# Mutating a nanobody against pyridoxamine 5'-phosphate oxidase

Target, bacterial pyridoxamine 5'-phosphate oxidase: MSQLSMTSEQREKFLADVHVGVIAVDRDGRAPLAVPIWYGYEPGGQPYVWTGRGSLKERLIRAAGRFSLVAQDEKPPYRYVSVEGPAEFDEAPTADVVRGLAARYLPAEEVDGFVEQAYDDNAIVIRMRPEHWLSVDYGKGA

Starting nanobody, numbered sequentially along the chain: DVQLQASGGGSVQAGGSLRLSCVASQNISGSPFAGWYRQVPGSQRERVALIIKIVTEYAGSVEGRFTISRDNAKNSIYLQMNNLKPEDSAVYYCRAHFGRDYWGQGTQVTVSS

Modelled complex:
Amino acid sequence: MSQLSMTSEQREKFLADVHVGVIAVDRDGRAPLAVPIWYGYEPGGQPYVWTGRGSLKERLIRAAGRFSLVAQDEKPPYRYVSVEGPAEFDEAPTADVVRGLAARYLPAEEVDGFVEQAYDDNAIVIRMRPEHWLSVDYGKGA
Amino acid sequence: DVQLQASGGGSVQAGGSLRLSCVASQNISGSPFAGWYRQVPGSQRERVALIIKIVTEYAGSVEGRFTISRDNAKNSIYLQMNNLKPEDSAVYYCRAHFGRDYWGQGTQVTVSS
């Protein structure tokens, strides 16, 4: 194990902190789709994302059956966590799940307006069961 | 109050392109999200595209063909519409949030076969 790797507790805490994530999803005949995304996560649990039914993200994750999520620090010392695993779909998430996700990224006064605009019967939440982790903390090398 | 002015609609043959613009009367850099909606007479207004800072979401029927973007220097939100189809014909409305929601007046898009 690299001296720069995080422990399980460290990588889970890092992922639970707020970052704009990047998902990567395999697709036939092309480079993987890689896009920024909001995600939710609690240590010991499953990371999750929200999107609309029929979106490219949803279609590709469904076809591949799995995806990767990456989060990183944008300031020194640099750190990142990558986690991947099989996808699980919640076809009828409640507005509270979307509200909880929005609250991570928006000021409190903007959350209700966002949920009103973004949440409808078309919402899908995609969860991932973590199978493989990669993590680096360059601050450990000091 | 914020005023949103939508423009760029028009008539085009199937397969063509249009670029919709939505100009705000004040600085939009503080708005966390904006979107484009469309409405066909007799139907409810549907969300076409949403931009939330760097994250975008699209209706499945337009993804890959339409692109939402914003230009803070011009106080503008755009919808680039490519490979247009007759079913894309509608009045298109922009929506932006500045403490509360504001709507543009709409711009008509008509796609002929």

All structures and binding effects here are predicted by computation, not measured in a laboratory.

## Step 1: V55I/R95G

Problem: The starting binder has no reliable pose, so Val55 (CDR2) and Arg95 (CDR3) have no known partners. Does V55I/R95G gain or lose predicted affinity?

Solution: It gains predicted affinity and becomes the working design. Ile55 packs against the target's Pro36, Ile37 and Trp38, while Gly95 grazes target Gln117. Isoleucine plausibly suits that nonpolar patch, but either mutation could be responsible.

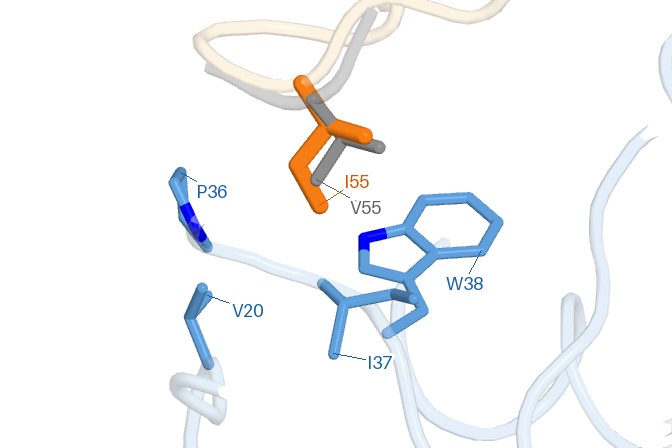
V55I, old side chain gray and new orange, with target Val20, Pro36, Ile37 and Trp38 in blue. These views use one predicted model apiece and draw its polar contacts as dashes; a bond that most other predictions lack is treated as absent in the text.

## Step 2: G35D/I55F

Problem: Gly35 (CDR1) grazes target Gln117, and Ile55 rests on target Pro36, Ile37 and Trp38. A colleague expects G35D/I55F to bind more poorly. Do you agree?

Solution: Predicted binding is comparable, and the working design stands. The binder adopts a different pose, with neither new residue in steady contact, so the tie says little about the original site.

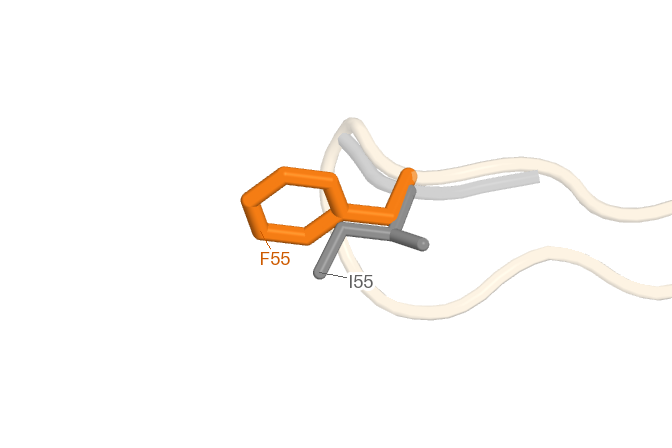
I55F, with the old binder laid onto the new pose and no target residue near enough to draw.

## Step 3: G95K

Problem: Gly95 only brushes target Gln117. Does G95K make the binder less effective in the model?

Solution: Yes, far less effective, and we keep glycine. No reliable pose remains, so there are no contacts to explain why.

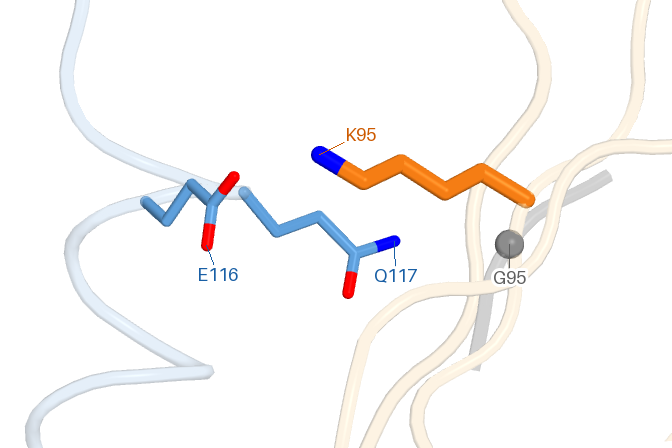
G95K beside target Glu116 and Gln117.

## Step 4: G30R/G95R/H97Y

Problem: Gly30 (CDR1) has no steady partner, Gly95 brushes target Gln117, and His97 (CDR3) lies against target Glu110. Does G30R/G95R/H97Y compromise predicted binding?

Solution: No, predicted binding improves, and all three carry forward. Tyr97 packs on target Glu110 and Gly113 and hydrogen-bonds to the Glu109 backbone. The restored Arg95 leans on target Gln117, while Arg30 makes no steady contact. Better coverage of this helix may help, though contacts also change elsewhere and no mutation is isolated.

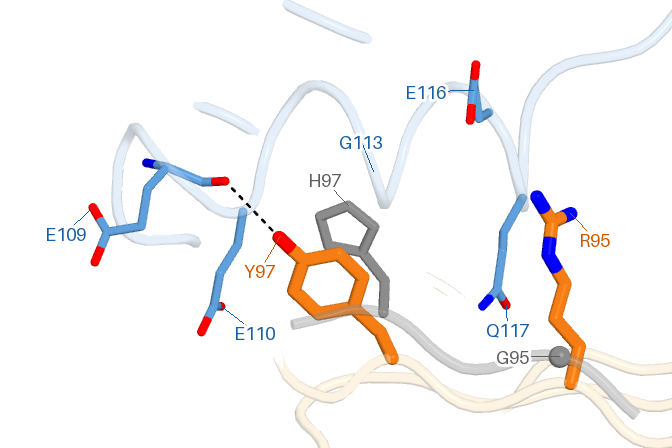
H97Y and G95R with target Glu109, Glu110, Gly113, Glu116 and Gln117.

## Step 5: L50P/R95K/D101T

Problem: Leu50 (CDR2) packs on target Gln117 and Ala118, and Arg95 on Gln117. Asp101 (CDR3) hydrogen-bonds to that glutamine, near target Glu116. Does L50P/R95K/D101T gain or lose predicted affinity?

Solution: It loses much predicted affinity and is set aside. The pose shifts: Pro50 has no steady partner, Lys95 hydrogen-bonds to target Gln117, and Thr101 scarcely reaches it. Proline may distort the binder's strand, but lysine, already costly in step 3, is also suspect.

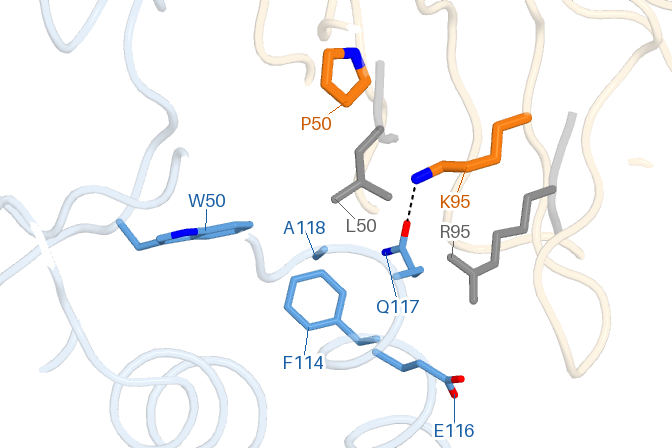
L50P and R95K with target Trp50, Phe114, Glu116, Gln117 and Ala118.

## Step 6: F33L/I52L/I55R

Problem: Phe33 (CDR1) sits against target Leu106, Gly113, Phe114 and Gln117. Ile52 (CDR2) touches target Trp38 and Phe114, and Ile55 touches Ile37 and Trp38. Is my colleague right to expect poorer binding from F33L/I52L/I55R?

Solution: Yes, predicted binding is far poorer, and we discard all three. No dependable pose emerges. Three hydrophobic contact points change together, so we cannot apportion blame.

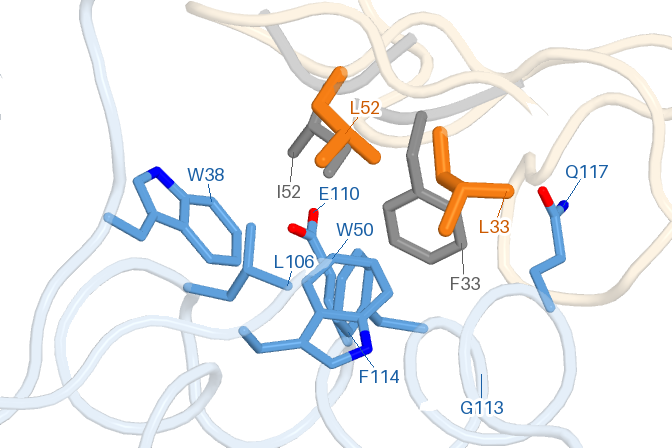
F33L and I52L laid onto the earlier pose, near target Trp38, Leu106, Gly113 and Phe114.

## Step 7: F33L

Problem: Phe33 spans target Leu106, Gly113, Phe114 and Gln117. Does F33L alone render the binder less effective in the model?

Solution: Yes, much less, so Phe33 stays. Of those partners, Leu33 keeps only Phe114. Glycine leaves a flat opening on a helix, which a broad ring probably covers better than a branched chain.

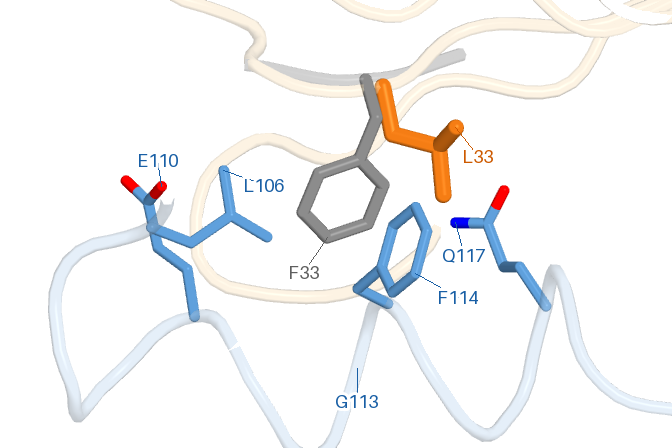
F33L with target Leu106, Glu110, Gly113, Phe114 and Gln117.

## Step 8: I55Y/R95V/D101S

Problem: Ile55 touches target Ile37 and Trp38, while Arg95 and Asp101 both meet target Gln117. Does I55Y/R95V/D101S compromise computed binding?

Solution: No, computed binding roughly matches the working design, which we retain. Tyr55 and Val95 keep those packing partners, and Ser101 keeps the hydrogen bond. These positions seem to allow some variety, although opposing effects could cancel.

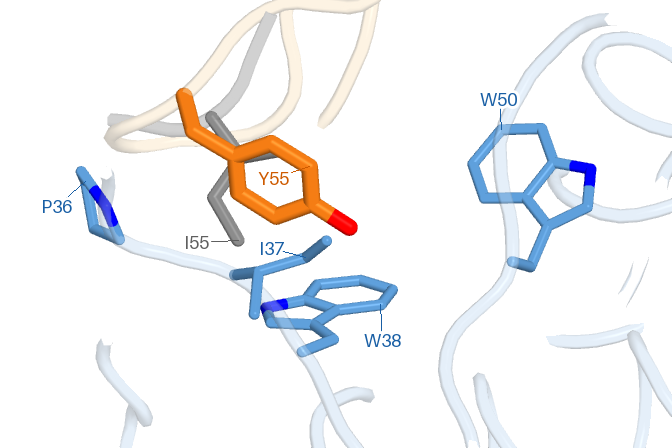
I55Y with target Pro36, Ile37, Trp38 and Trp50.

## Step 9: I52V

Problem: Ile52 lies against target Trp38 and Phe114. Tell me whether I52V gains or loses predicted affinity.

Solution: It gains predicted affinity and becomes the working design. Val52 keeps both partners, and neighbouring Lys53 now hydrogen-bonds to the backbone of target Tyr105. Shedding a methyl group may let the loop settle more snugly.

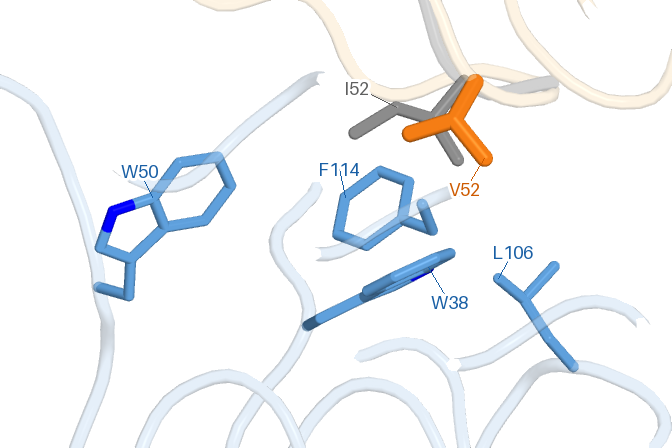
I52V with target Trp38, Trp50, Leu106 and Phe114.

## Step 10: G35N/I54G/I55W

Problem: Gly35 grazes target Gln117, Ile54 (CDR2) packs on target Pro36, and Ile55 covers Pro36, Ile37 and Trp38. My colleague predicts poorer binding for G35N/I54G/I55W. What is your opinion?

Solution: The prediction agrees, by a wide margin, and none is kept. Asn35 hydrogen-bonds to target Gln117, but Gly54 only skims Val20 and Pro36, while Trp55 trades Pro36 for target Trp50. Lys53 loses its backbone bond. Weaker packing around the target's proline is one possible cause.

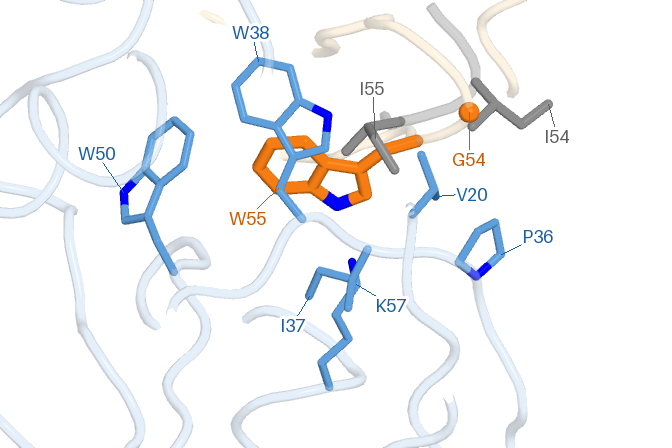
I55W and I54G with target Val20, Pro36, Ile37, Trp38 and Trp50.

## Step 11: F33M

Problem: Phe33 still contacts target Leu106, Gly113, Phe114 and Gln117. Does F33M make the modelled binder less effective?

Solution: Yes, far less, and Phe33 remains. Met33 misses target Leu106, and the binder's Tyr37 loses its bond to the Gln117 backbone. With leucine also costly, hydrophobicity alone seems insufficient; the ring's shape probably matters.

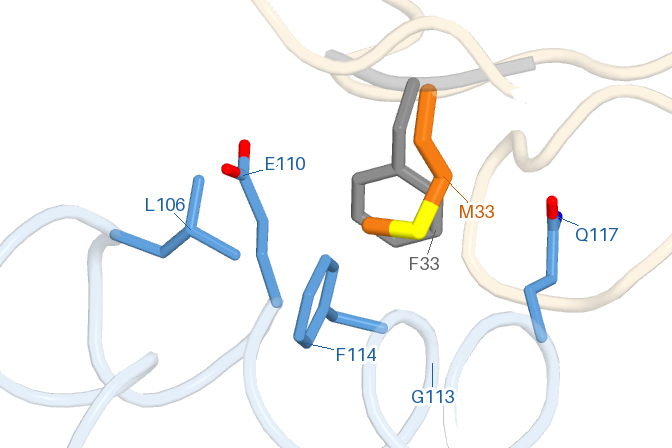
F33M with target Leu106, Glu110, Gly113, Phe114 and Gln117.

## Step 12: L50E/I55R

Problem: Leu50 now nestles against target Trp50, Phe114 and Ala118, and Ile55 against Pro36, Ile37 and Trp38. Does L50E/I55R compromise predicted binding?

Solution: Yes, predicted binding suffers severely, and we drop both. The pose becomes uncertain. Burying charges against nonpolar surfaces is likely costly, though we cannot separate the two mutations.

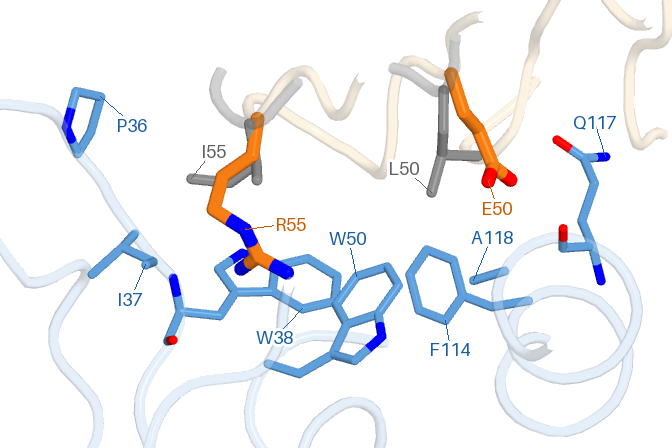
L50E and I55R laid onto the earlier pose, near target Pro36, Trp38, Trp50, Phe114 and Ala118.

## Step 13: V52H

Problem: Val52 touches target Trp38 and Phe114. Does V52H raise or lower predicted affinity?

Solution: It lowers predicted affinity sharply, so valine stays. His52 keeps target Trp38 but exchanges Phe114 for Leu106, and Lys53 loses its bond to target Tyr105. The ring is probably too bulky or polar here.

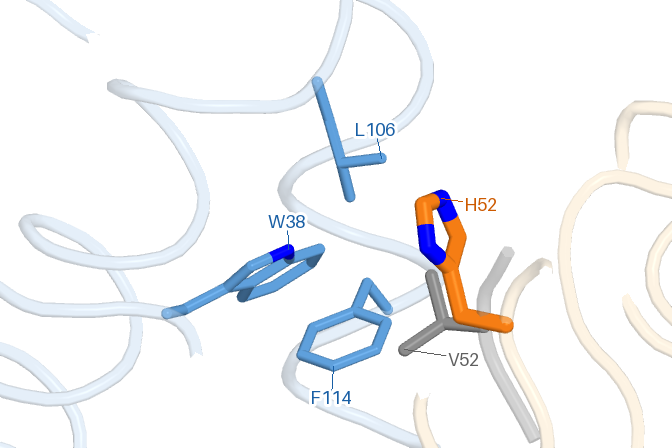
V52H with target Trp38, Leu106 and Phe114.

## Step 14: V52P

Problem: Consider Val52 again, against target Trp38 and Phe114. Is my colleague correct to expect V52P to bind more poorly?

Solution: Yes, far more poorly in the model, and valine again stays. No trustworthy pose is found. Proline is close to valine in size, but constrains the backbone and lacks an amide hydrogen, which may disrupt CDR2.

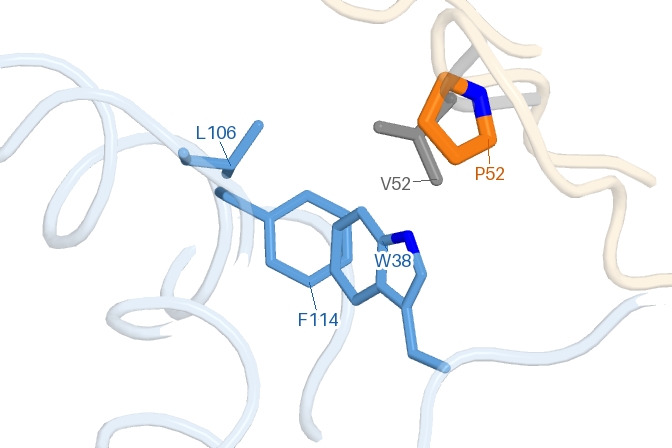
V52P with target Trp38, Leu106 and Phe114.

## Step 15: D101L

Problem: Asp101 hydrogen-bonds to target Gln117 and sits near the like charge of Glu116. Does D101L render the binder less effective in the model?

Solution: No, more effective, and we keep it. Leu101 packs on target Glu116 and Gln117. Arg95 forms a salt bridge with Glu116, and the binder's Arg47 forms one with target Asp120. Relief of repulsion, together with new packing, probably outweighs the lost hydrogen bond.

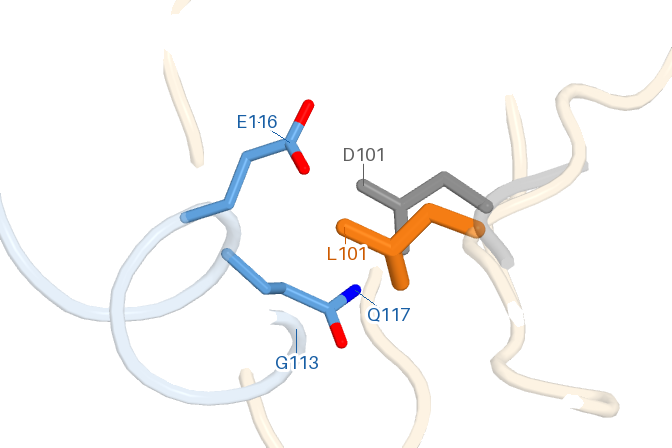
D101L with target Gly113, Glu116 and Gln117.

## The final design

The best design carries G30R/I52V/V55I/H97Y/D101L. It has a confidently modelled interface and is predicted to bind far better than the start.

Final nanobody: DVQLQASGGGSVQAGGSLRLSCVASQNISRSPFAGWYRQVPGSQRERVALIVKIITEYAGSVEGRFTISRDNAKNSIYLQMNNLKPEDSAVYYCRAYFGRLYWGQGTQVTVSS

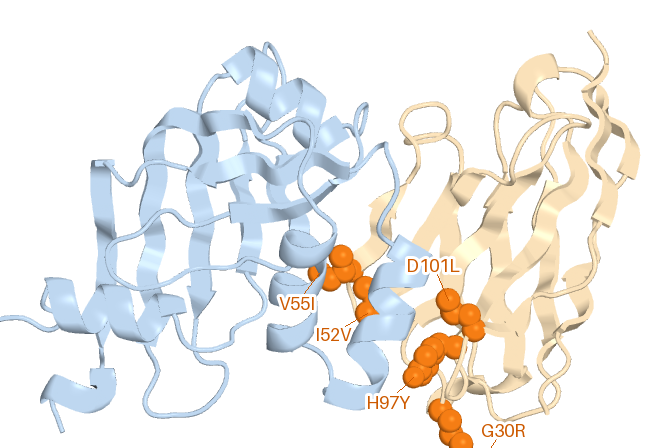
The final complex, target pale blue and binder pale orange, with side chains that differ from the start as orange spheres.

## What this target wants

The predictions favor a closely fitted hydrophobic core. The clearest preferences are phenylalanine at binder position 33, over target Leu106, Gly113 and Phe114, and small, branched valine at 52, against target Trp38 and Phe114. The binder's Leu50, Ile54 and Ile55 extend this packing to target Trp50 and Pro36, though their individual contributions are untested.

Along the target's acidic helix, the predictions favor nonpolar leucine over aspartate at binder position 101, accompanied by Arg95 pairing with target Glu116 and Tyr97 covering Glu110 and Gly113. Around the rim, the binder's Tyr37, Arg47 and Lys53 bond to target backbone, and its Glu57 pairs with target Lys57.

The predictions argue against leucine or methionine at binder position 33, histidine or proline at 52, and lysine at 95. On evidence from combined mutations only, they also disfavor proline or glutamate at 50, glycine at 54 and arginine at 55.